# How mutations reshape a minibinder's interface with a bacterial cupin

The target is a bacterial protein containing a cupin type-2 domain, and the sequence used here may cover only that domain. The binder is a helical miniprotein of 65 residues.

Target sequence: MKIRRVVTSHDDKGKAVVAIDEVSRDVVSFRPGATIANIWSTAGFPVNNDSLKDTAKEISGTTRANGTVFRVIEYAPGVTPRNHRTDSIDYAVVLSGEIDMELDNQVVTLRAGDVLVQRGTIHNWVNRSTAPCVVAFVLIDAKPVEHDGKPLAAHG

Starting binder: GEARKEFLELILKARKYFKGRKSPSQKKILKIANELDENFDSFSEKEAKILHAKFLDKIDPLFPV

Modelled complex:
Amino acid sequence: MKIRRVVTSHDDKGKAVVAIDEVSRDVVSFRPGATIANIWSTAGFPVNNDSLKDTAKEISGTTRANGTVFRVIEYAPGVTPRNHRTDSIDYAVVLSGEIDMELDNQVVTLRAGDVLVQRGTIHNWVNRSTAPCVVAFVLIDAKPVEHDGKPLAAHG
Amino acid sequence: GEARKEFLELILKARKYFKGRKSPSQKKILKIANELDENFDSFSEKEAKILHAKFLDKIDPLFPV
């Protein structure tokens, strides 16, 4: 998977510039069938855009406290199951291919051009097609979802 | 065997990826990978299968969705 990332910033006169324009280098596959490109992250709200630091390597988990993580993930056909929950709200766009999102009692097929808002729900990604599926995710730190006054466990 | 080969590939990949990363969670994974590499010659095929799965379970929280 090759993902070009373009990151803007400001020069020493405060003018808008391109600070980074490259094929993303922070790419890895640990879970068989899932390849992850880390694009950017932030910590704290409101976000501080004054720093020139490349934060892609500062991604240490699913989310950053009061912050965001931007990832692009490629799911191969037959990607290893991982039923899990994250304490985040996730905005996602399917860039290419198709993938099934398995919830507790239902399955939703998402295809290129579809958008997703994942509100801390437990899920499993299944690629039953014959081609890779590529999905862009922005994960935003969120409170754990509560049911009957108790948080639902983040796991998986 | 195949299980030992796959586990070694995972160990070496983790050492390469997490080298030089700064967060406590990334440093912890690197420390585990280094210890697994140091002890690798002692692992049987059966142990390699078990440890492979356990190590992936420690890595997965860094790469969800």

The site combines β-strands and their neighboring loops. The target's Phe30 is surrounded by side chains from the binder's first and third helices, while the binder's second helix meets the loop at target Ile59 and Ser60. The binder's C-terminal end runs past target Thr62, Arg71 and Arg82 to reach Ile73, Phe137 and Leu139.

All structures here are predictions, and every outcome is computed from them rather than measured. Each mutant is made from the best design so far and compared with it. Mutated positions always belong to the binder.

## 1. Phe43→Tyr/Lys46→Glu/Pro61→Lys

This mutant ranks better than the starting design. Positions 43 and 46 make no lasting contact with the target, before or after. In the third helix, Pro61 has a backbone hydrogen bond to target Thr62, whereas Lys61 only grazes target Gly61, Thr62 and Arg82. Nearby, binder Phe63 gains a backbone hydrogen bond to target Arg82 and binder Pro64 settles against target Thr86, though binder Ala14 leaves target Phe30.

Removing a proline may let the helix end adjust, but no single mutation can take the credit. All three are carried forward.

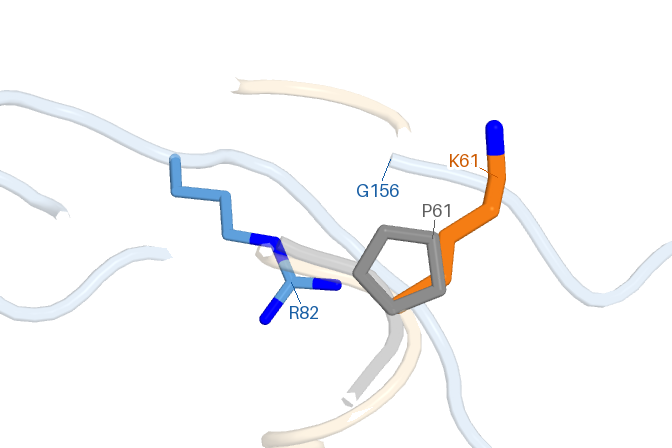
Pro61→Lys beside target Arg82 and Gly156, with the old side chain in gray, the new one in orange and target residues in blue. These views use one predicted model apiece and draw its polar contacts as dashes; the text counts only contacts that most of the models share.

## 2. Pro64→Ala

The predicted effect is strongly positive, and this becomes the best design so far. Pro64, in the binder's tail, rests against target Thr62, Thr86 and Leu139. Ala64 instead lies against target Arg82 and His84 and forms a backbone hydrogen bond to Thr62.

Binder Asp60 and Phe63 give up their backbone bonds to target Arg82, but Asp57 and Asp60 now form salt bridges with it, and Asp60 also pairs with target Arg31. Proline restricts the chain and lacks a backbone NH, so alanine probably lets the tail find a better fit.

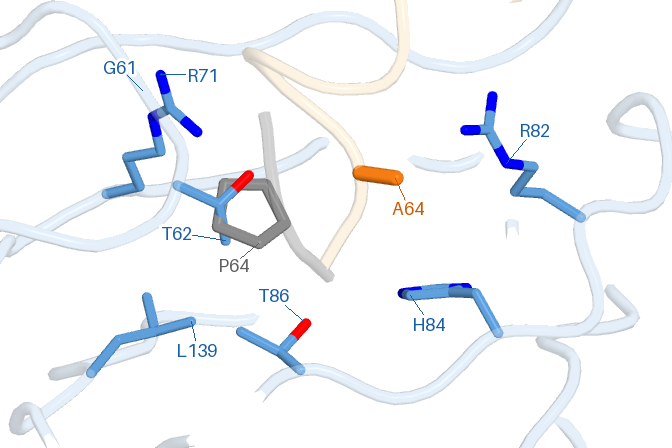
Pro64→Ala among target Thr62, Arg82, His84, Thr86 and Leu139.

## 3. Leu56→Trp

This mutant scores far below the best design so far. Leu56, in the third helix, lies against target Phe30. Tryptophan trades that packing for a hydrogen bond to Phe30's backbone and contact with target Arg31, while binder Asp60 loses its salt bridge to Arg31. The indole seems too bulky for leucine's place, so Leu56 stays.

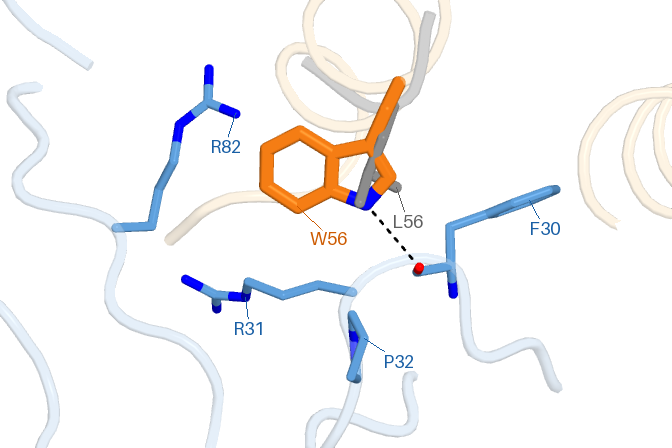
Leu56→Trp near target Phe30, Arg31, Pro32 and Arg82.

## 4. Ser23→Ala/Tyr43→Phe/Leu62→Phe

Together these mutations are predicted to be harmful. Loop position 23 just brushes target Ser60 in both versions, and position 43 stays off the interface. Like leucine, Phe62 covers target Gly61 and pairs backbones with Thr62, but it lacks leucine's additional hydrogen bond to that threonine.

Binder Tyr17 also loses touch with target Asp26, and binder Phe63 loses its backbone bond to target Arg71. The larger ring may shift the binder, although its effect is not isolated. None of the three is kept.

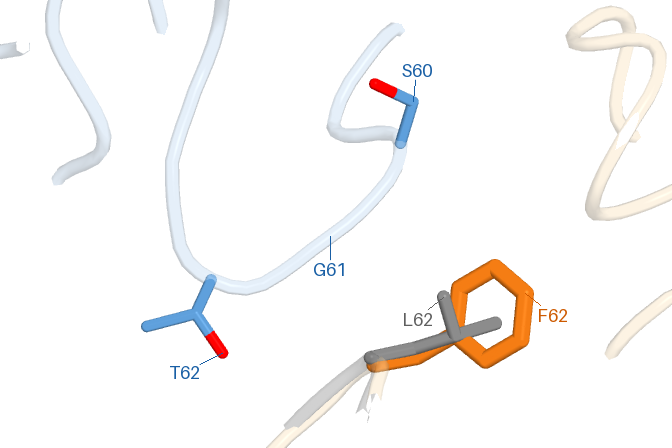
Leu62→Phe next to target Ser60, Gly61 and Thr62.

## 5. Ala14→Arg/Phe18→Leu/Phe63→Trp

The combination ranks much worse and is dropped. No reliable bound arrangement is predicted, so there are no new contacts to interpret. All three original residues border target Phe30: Ala14 lightly, Phe18 closely, and Phe63 while also touching target Val28 and Ile36. Adding a charge and resizing two aromatic side chains plausibly disrupts this hydrophobic cluster.

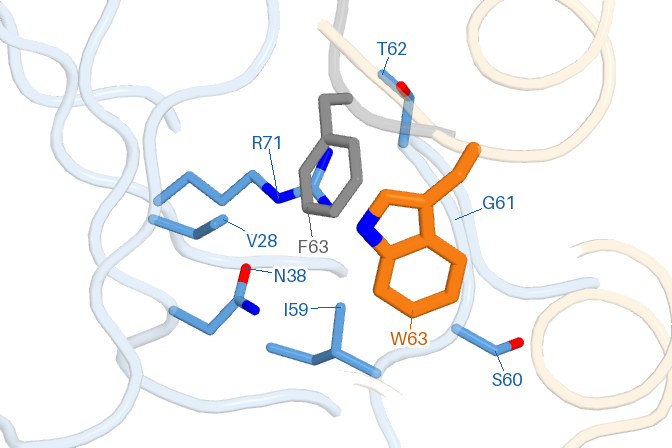
Phe63→Trp, overlaid on the earlier design's pose, near target Val28, Asn38, Ile59, Thr62 and Arg71.

## 6. Gln26→Asp/Lys61→Arg/Leu62→Ala

These changes are predicted to destabilize the complex substantially, and are discarded. In the second helix, Asp26 still touches target Ser60 but loses glutamine's hydrogen bond to the backbone of target Ile59. Arg61 puts positive charge near target Arg82, and Ala62 no longer covers target Gly61.

Backbone bonds from binder Phe63 and Ala64 disappear too. New hydrogen bonds from binder Arg21 and Ser23 apparently cannot compensate, but this mutant alone cannot apportion the blame.

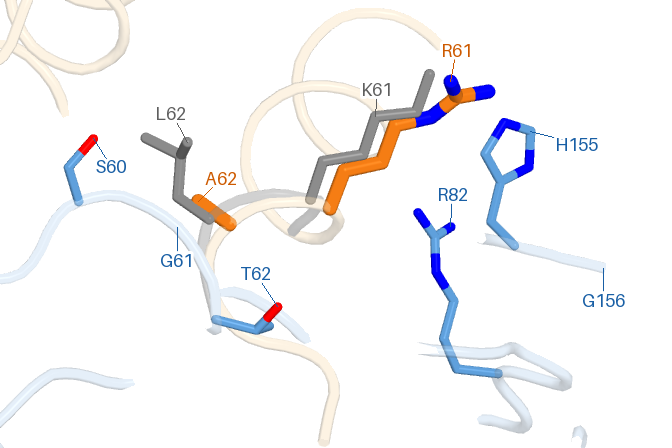
Leu62→Ala and Lys61→Arg near target Ser60, Gly61, Thr62 and Arg82.

## 7. Lys61→Arg

On its own, this mutation is predicted to be harmless, with no gain either. Lys61 only skims target Thr62 and Arg82, and arginine's approach to the like-charged Arg82 has no evident cost. That points to positions 26 and 62 as the likelier trouble in mutant 6. Lysine is retained.

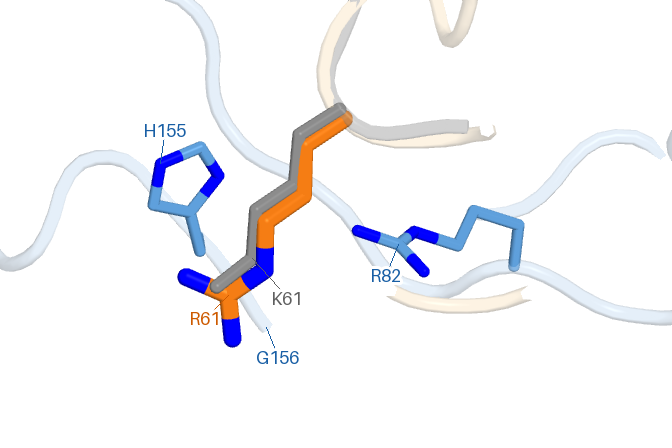
Lys61→Arg beside target Arg82, His155 and Gly156.

## 8. Gln26→Phe

Phenylalanine here scores below glutamine. It keeps the contact with target Ser60, but its ring cannot hydrogen-bond to the backbone of target Ile59. Binder Ser23 and Ser25 pick up interactions with Ser60, and the backbone bond to target His84 passes from binder Val65 to Ala64. These adjustments seem not to replace the glutamine amide, so Gln26 remains.

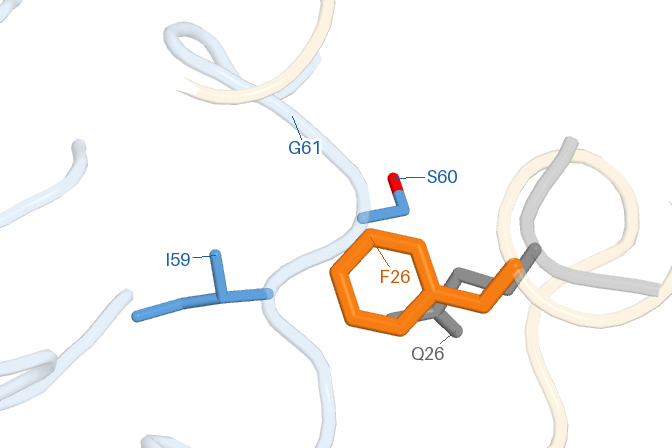
Gln26→Phe against target Ile59, Ser60 and Gly61.

## 9. Leu62→Ser

The predicted effect is negative, and leucine is kept. Ser62 preserves the backbone pairing with target Thr62 and the bond to Arg71, but loses the packing on target Gly61 and the additional bond to Thr62. Glycine leaves its backbone exposed for a side chain to cover, and serine is probably too small for that. Since Phe62 also lacks the extra bond, shape may matter as well as size.

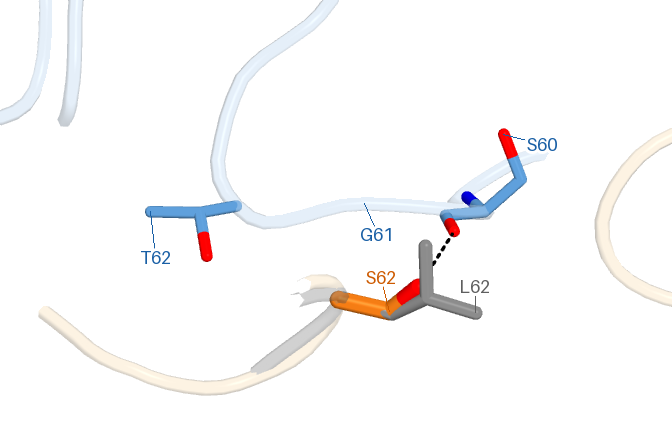
Leu62→Ser next to target Ser60, Gly61 and Thr62.

## 10. Ser25→Ala

The ranking is essentially unchanged. In the best design so far, this second-helix serine makes only glancing contact with target Ser60, and alanine has no persistent contact. The hydroxyl appears dispensable, but removing it brings no advantage, so Ser25 stays.

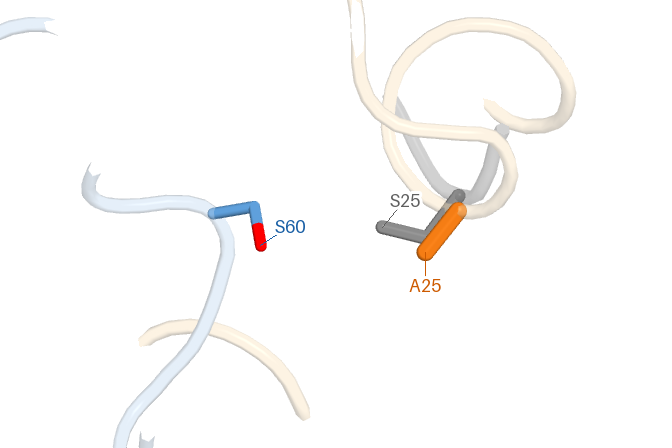
Ser25→Ala near target Ser60.

## 11. Gln26→Gly

Glycine ranks far worse and is not adopted. Both the hydrogen bond to target Ile59 and the packing on target Ser60 vanish, with only a new contact between binder Ser23 and Ser60 in exchange. The drop is larger than with phenylalanine, suggesting that glutamine's packing and its amide both contribute. Glycine may also loosen the helix.

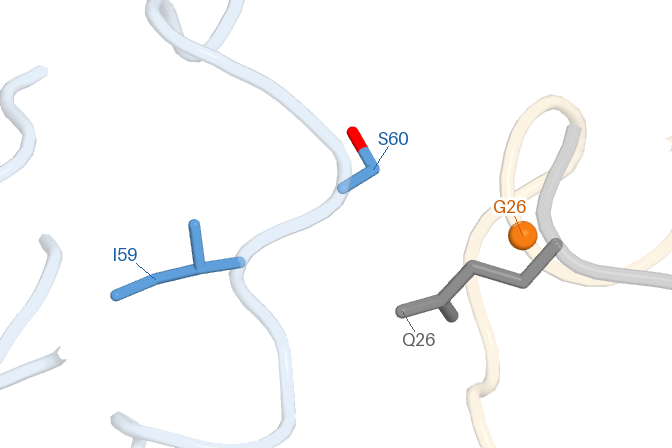
Gln26→Gly beside target Ile59 and Ser60.

## 12. Ser23→Ile/Lys61→Arg/Phe63→Pro

This set scores far below the best design so far and is discarded. The prediction cannot place the binder with confidence. Arg61 is neutral alone and Ser23 is peripheral, which makes Pro63 the leading suspect, though an unproven one. It removes the ring that meets target Val28, Phe30 and Ile36, and constrains a backbone that bonds to target Arg71.

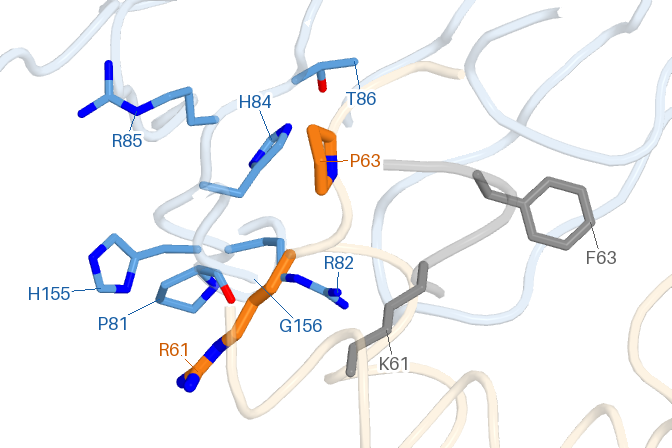
Phe63→Pro and Lys61→Arg, overlaid on the earlier design's pose, near target Arg82, His84, Arg85 and Thr86.

## 13. Ser25→Tyr/Lys61→Glu/Phe63→Asp

The trio is predicted to be very harmful and is not carried forward. Tyr25 finds no stable partner, and Glu61 only grazes target Arg82 and Gly156. Asp63 forms a salt bridge with target Arg71 and still touches Ile36, but abandons Val28 and Phe30.

Binder Tyr17 also loses target Asp26, and binder Asp57 loses its salt bridge to target Arg82. A charge pair is probably a poor trade for the aromatic packing, though the other mutations may contribute.

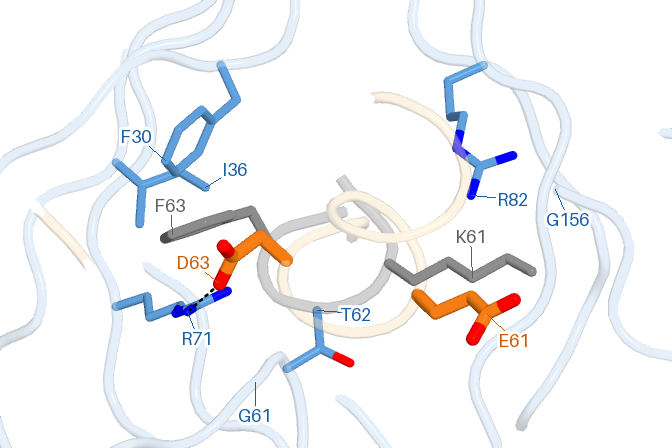
Phe63→Asp and Lys61→Glu near target Phe30, Ile36, Arg71 and Arg82.

## 14. Arg15→Lys/Lys27→Ile/Lys61→Pro

This mutant ranks worse, so none of its changes is kept. Positions 15 and 27, in the first and second helices, have no regular target contact in either form. Pro61 restores its backbone bond to target Thr62 and binder Ala14 returns to target Phe30, but binder Gln26 loses its bond to target Ile59. As in mutant 1, the version without Pro61 comes out ahead, though neither comparison isolates it.

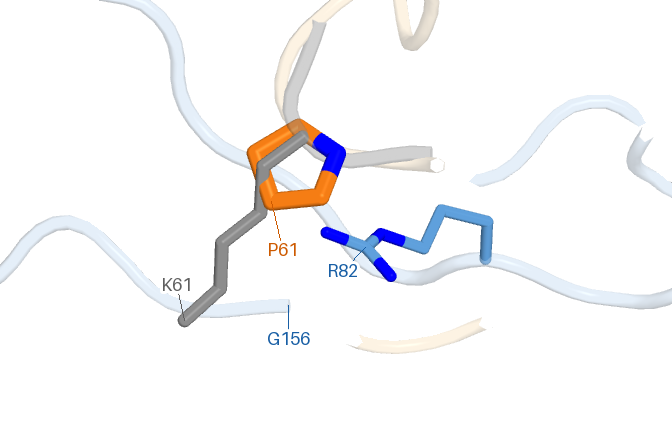
Lys61→Pro beside target Arg82 and Gly156.

## 15. Phe63→Tyr

One added hydroxyl is predicted to destabilize the complex severely. Phe63 nestles against target Val28, Phe30 and Ile36, whereas Tyr63 lies against target Ser60 and Gly61. It gains a backbone bond to target Thr62, but binder Leu62 loses its contacts with target Gly61 and Arg71, and binder Asp60 loses target Arg31.

The hydrophobic pocket apparently cannot accommodate the longer, more polar side chain. Phe63 stays.

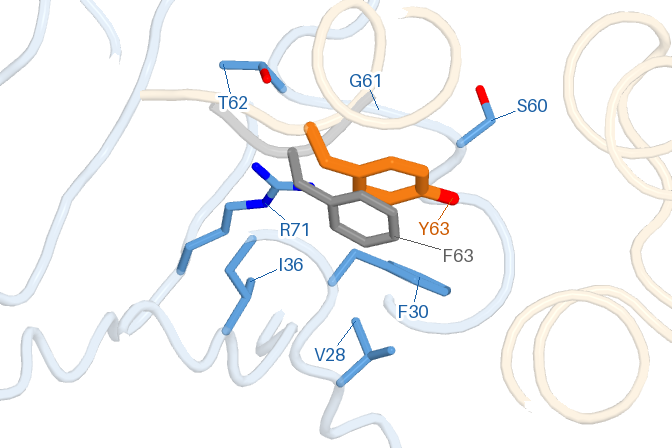
Phe63→Tyr among target Val28, Phe30, Ile36, Ser60 and Gly61.

## 16. Lys27→Ile

This mutant scores about level with the best design so far, and lysine is retained. Neither side chain engages the target consistently. The result makes Ile27 an unlikely cause of the decline in mutant 14 and adds to the suspicion of Pro61, although Arg15→Lys is never tested alone.

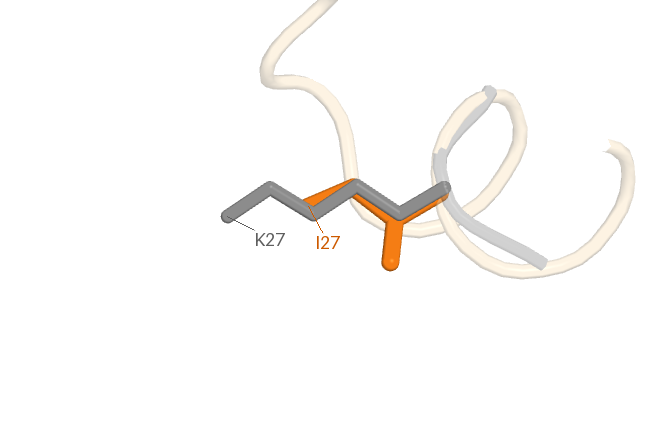
Lys27→Ile, with no target residue close enough to be drawn.

## What this target wants from a binder

The overall best is mutant 2, carrying Phe43→Tyr/Lys46→Glu/Pro61→Lys/Pro64→Ala. It ranks far better than the starting design and has a confidently predicted interface.

Final binder: GEARKEFLELILKARKYFKGRKSPSQKKILKIANELDENFDSYSEEEAKILHAKFLDKIDKLFAV

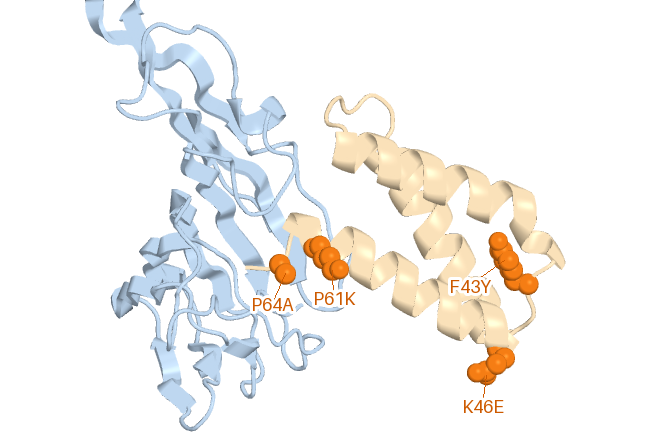
The whole final complex, with the target in pale blue, the binder in pale orange and side chains that differ from the start as orange spheres.

The predictions favor a close-fitting hydrophobic cluster around target Phe30, built from binder Leu10, Tyr17, Phe18, Leu56, Ile59 and Phe63. Position 63 is best served by phenylalanine, with even tyrosine poorly tolerated, and position 56 prefers leucine to tryptophan. Along the target's Ile59–Thr62 loop, they favor Gln26 for its packing and hydrogen bonding, and Leu62 for covering Gly61.

They also favor alanine over proline at position 64. In that arrangement the binder's tail bonds through its backbone to target Thr62, His84, His123 and Trp125, while Val65 meets target Ile73, Phe137 and Leu139. Binder Asp57 and Asp60 complement target Arg82 and Arg31, and binder Tyr17 and Arg21 engage target Asp26, although these residues are never mutated.

Positions 25, 27 and 61 tolerate the single substitutions tried. What the predictions argue against is extra bulk or polarity beside target Phe30, small side chains at binder positions 26 and 62, and proline at 64 and probably at 61 and 63.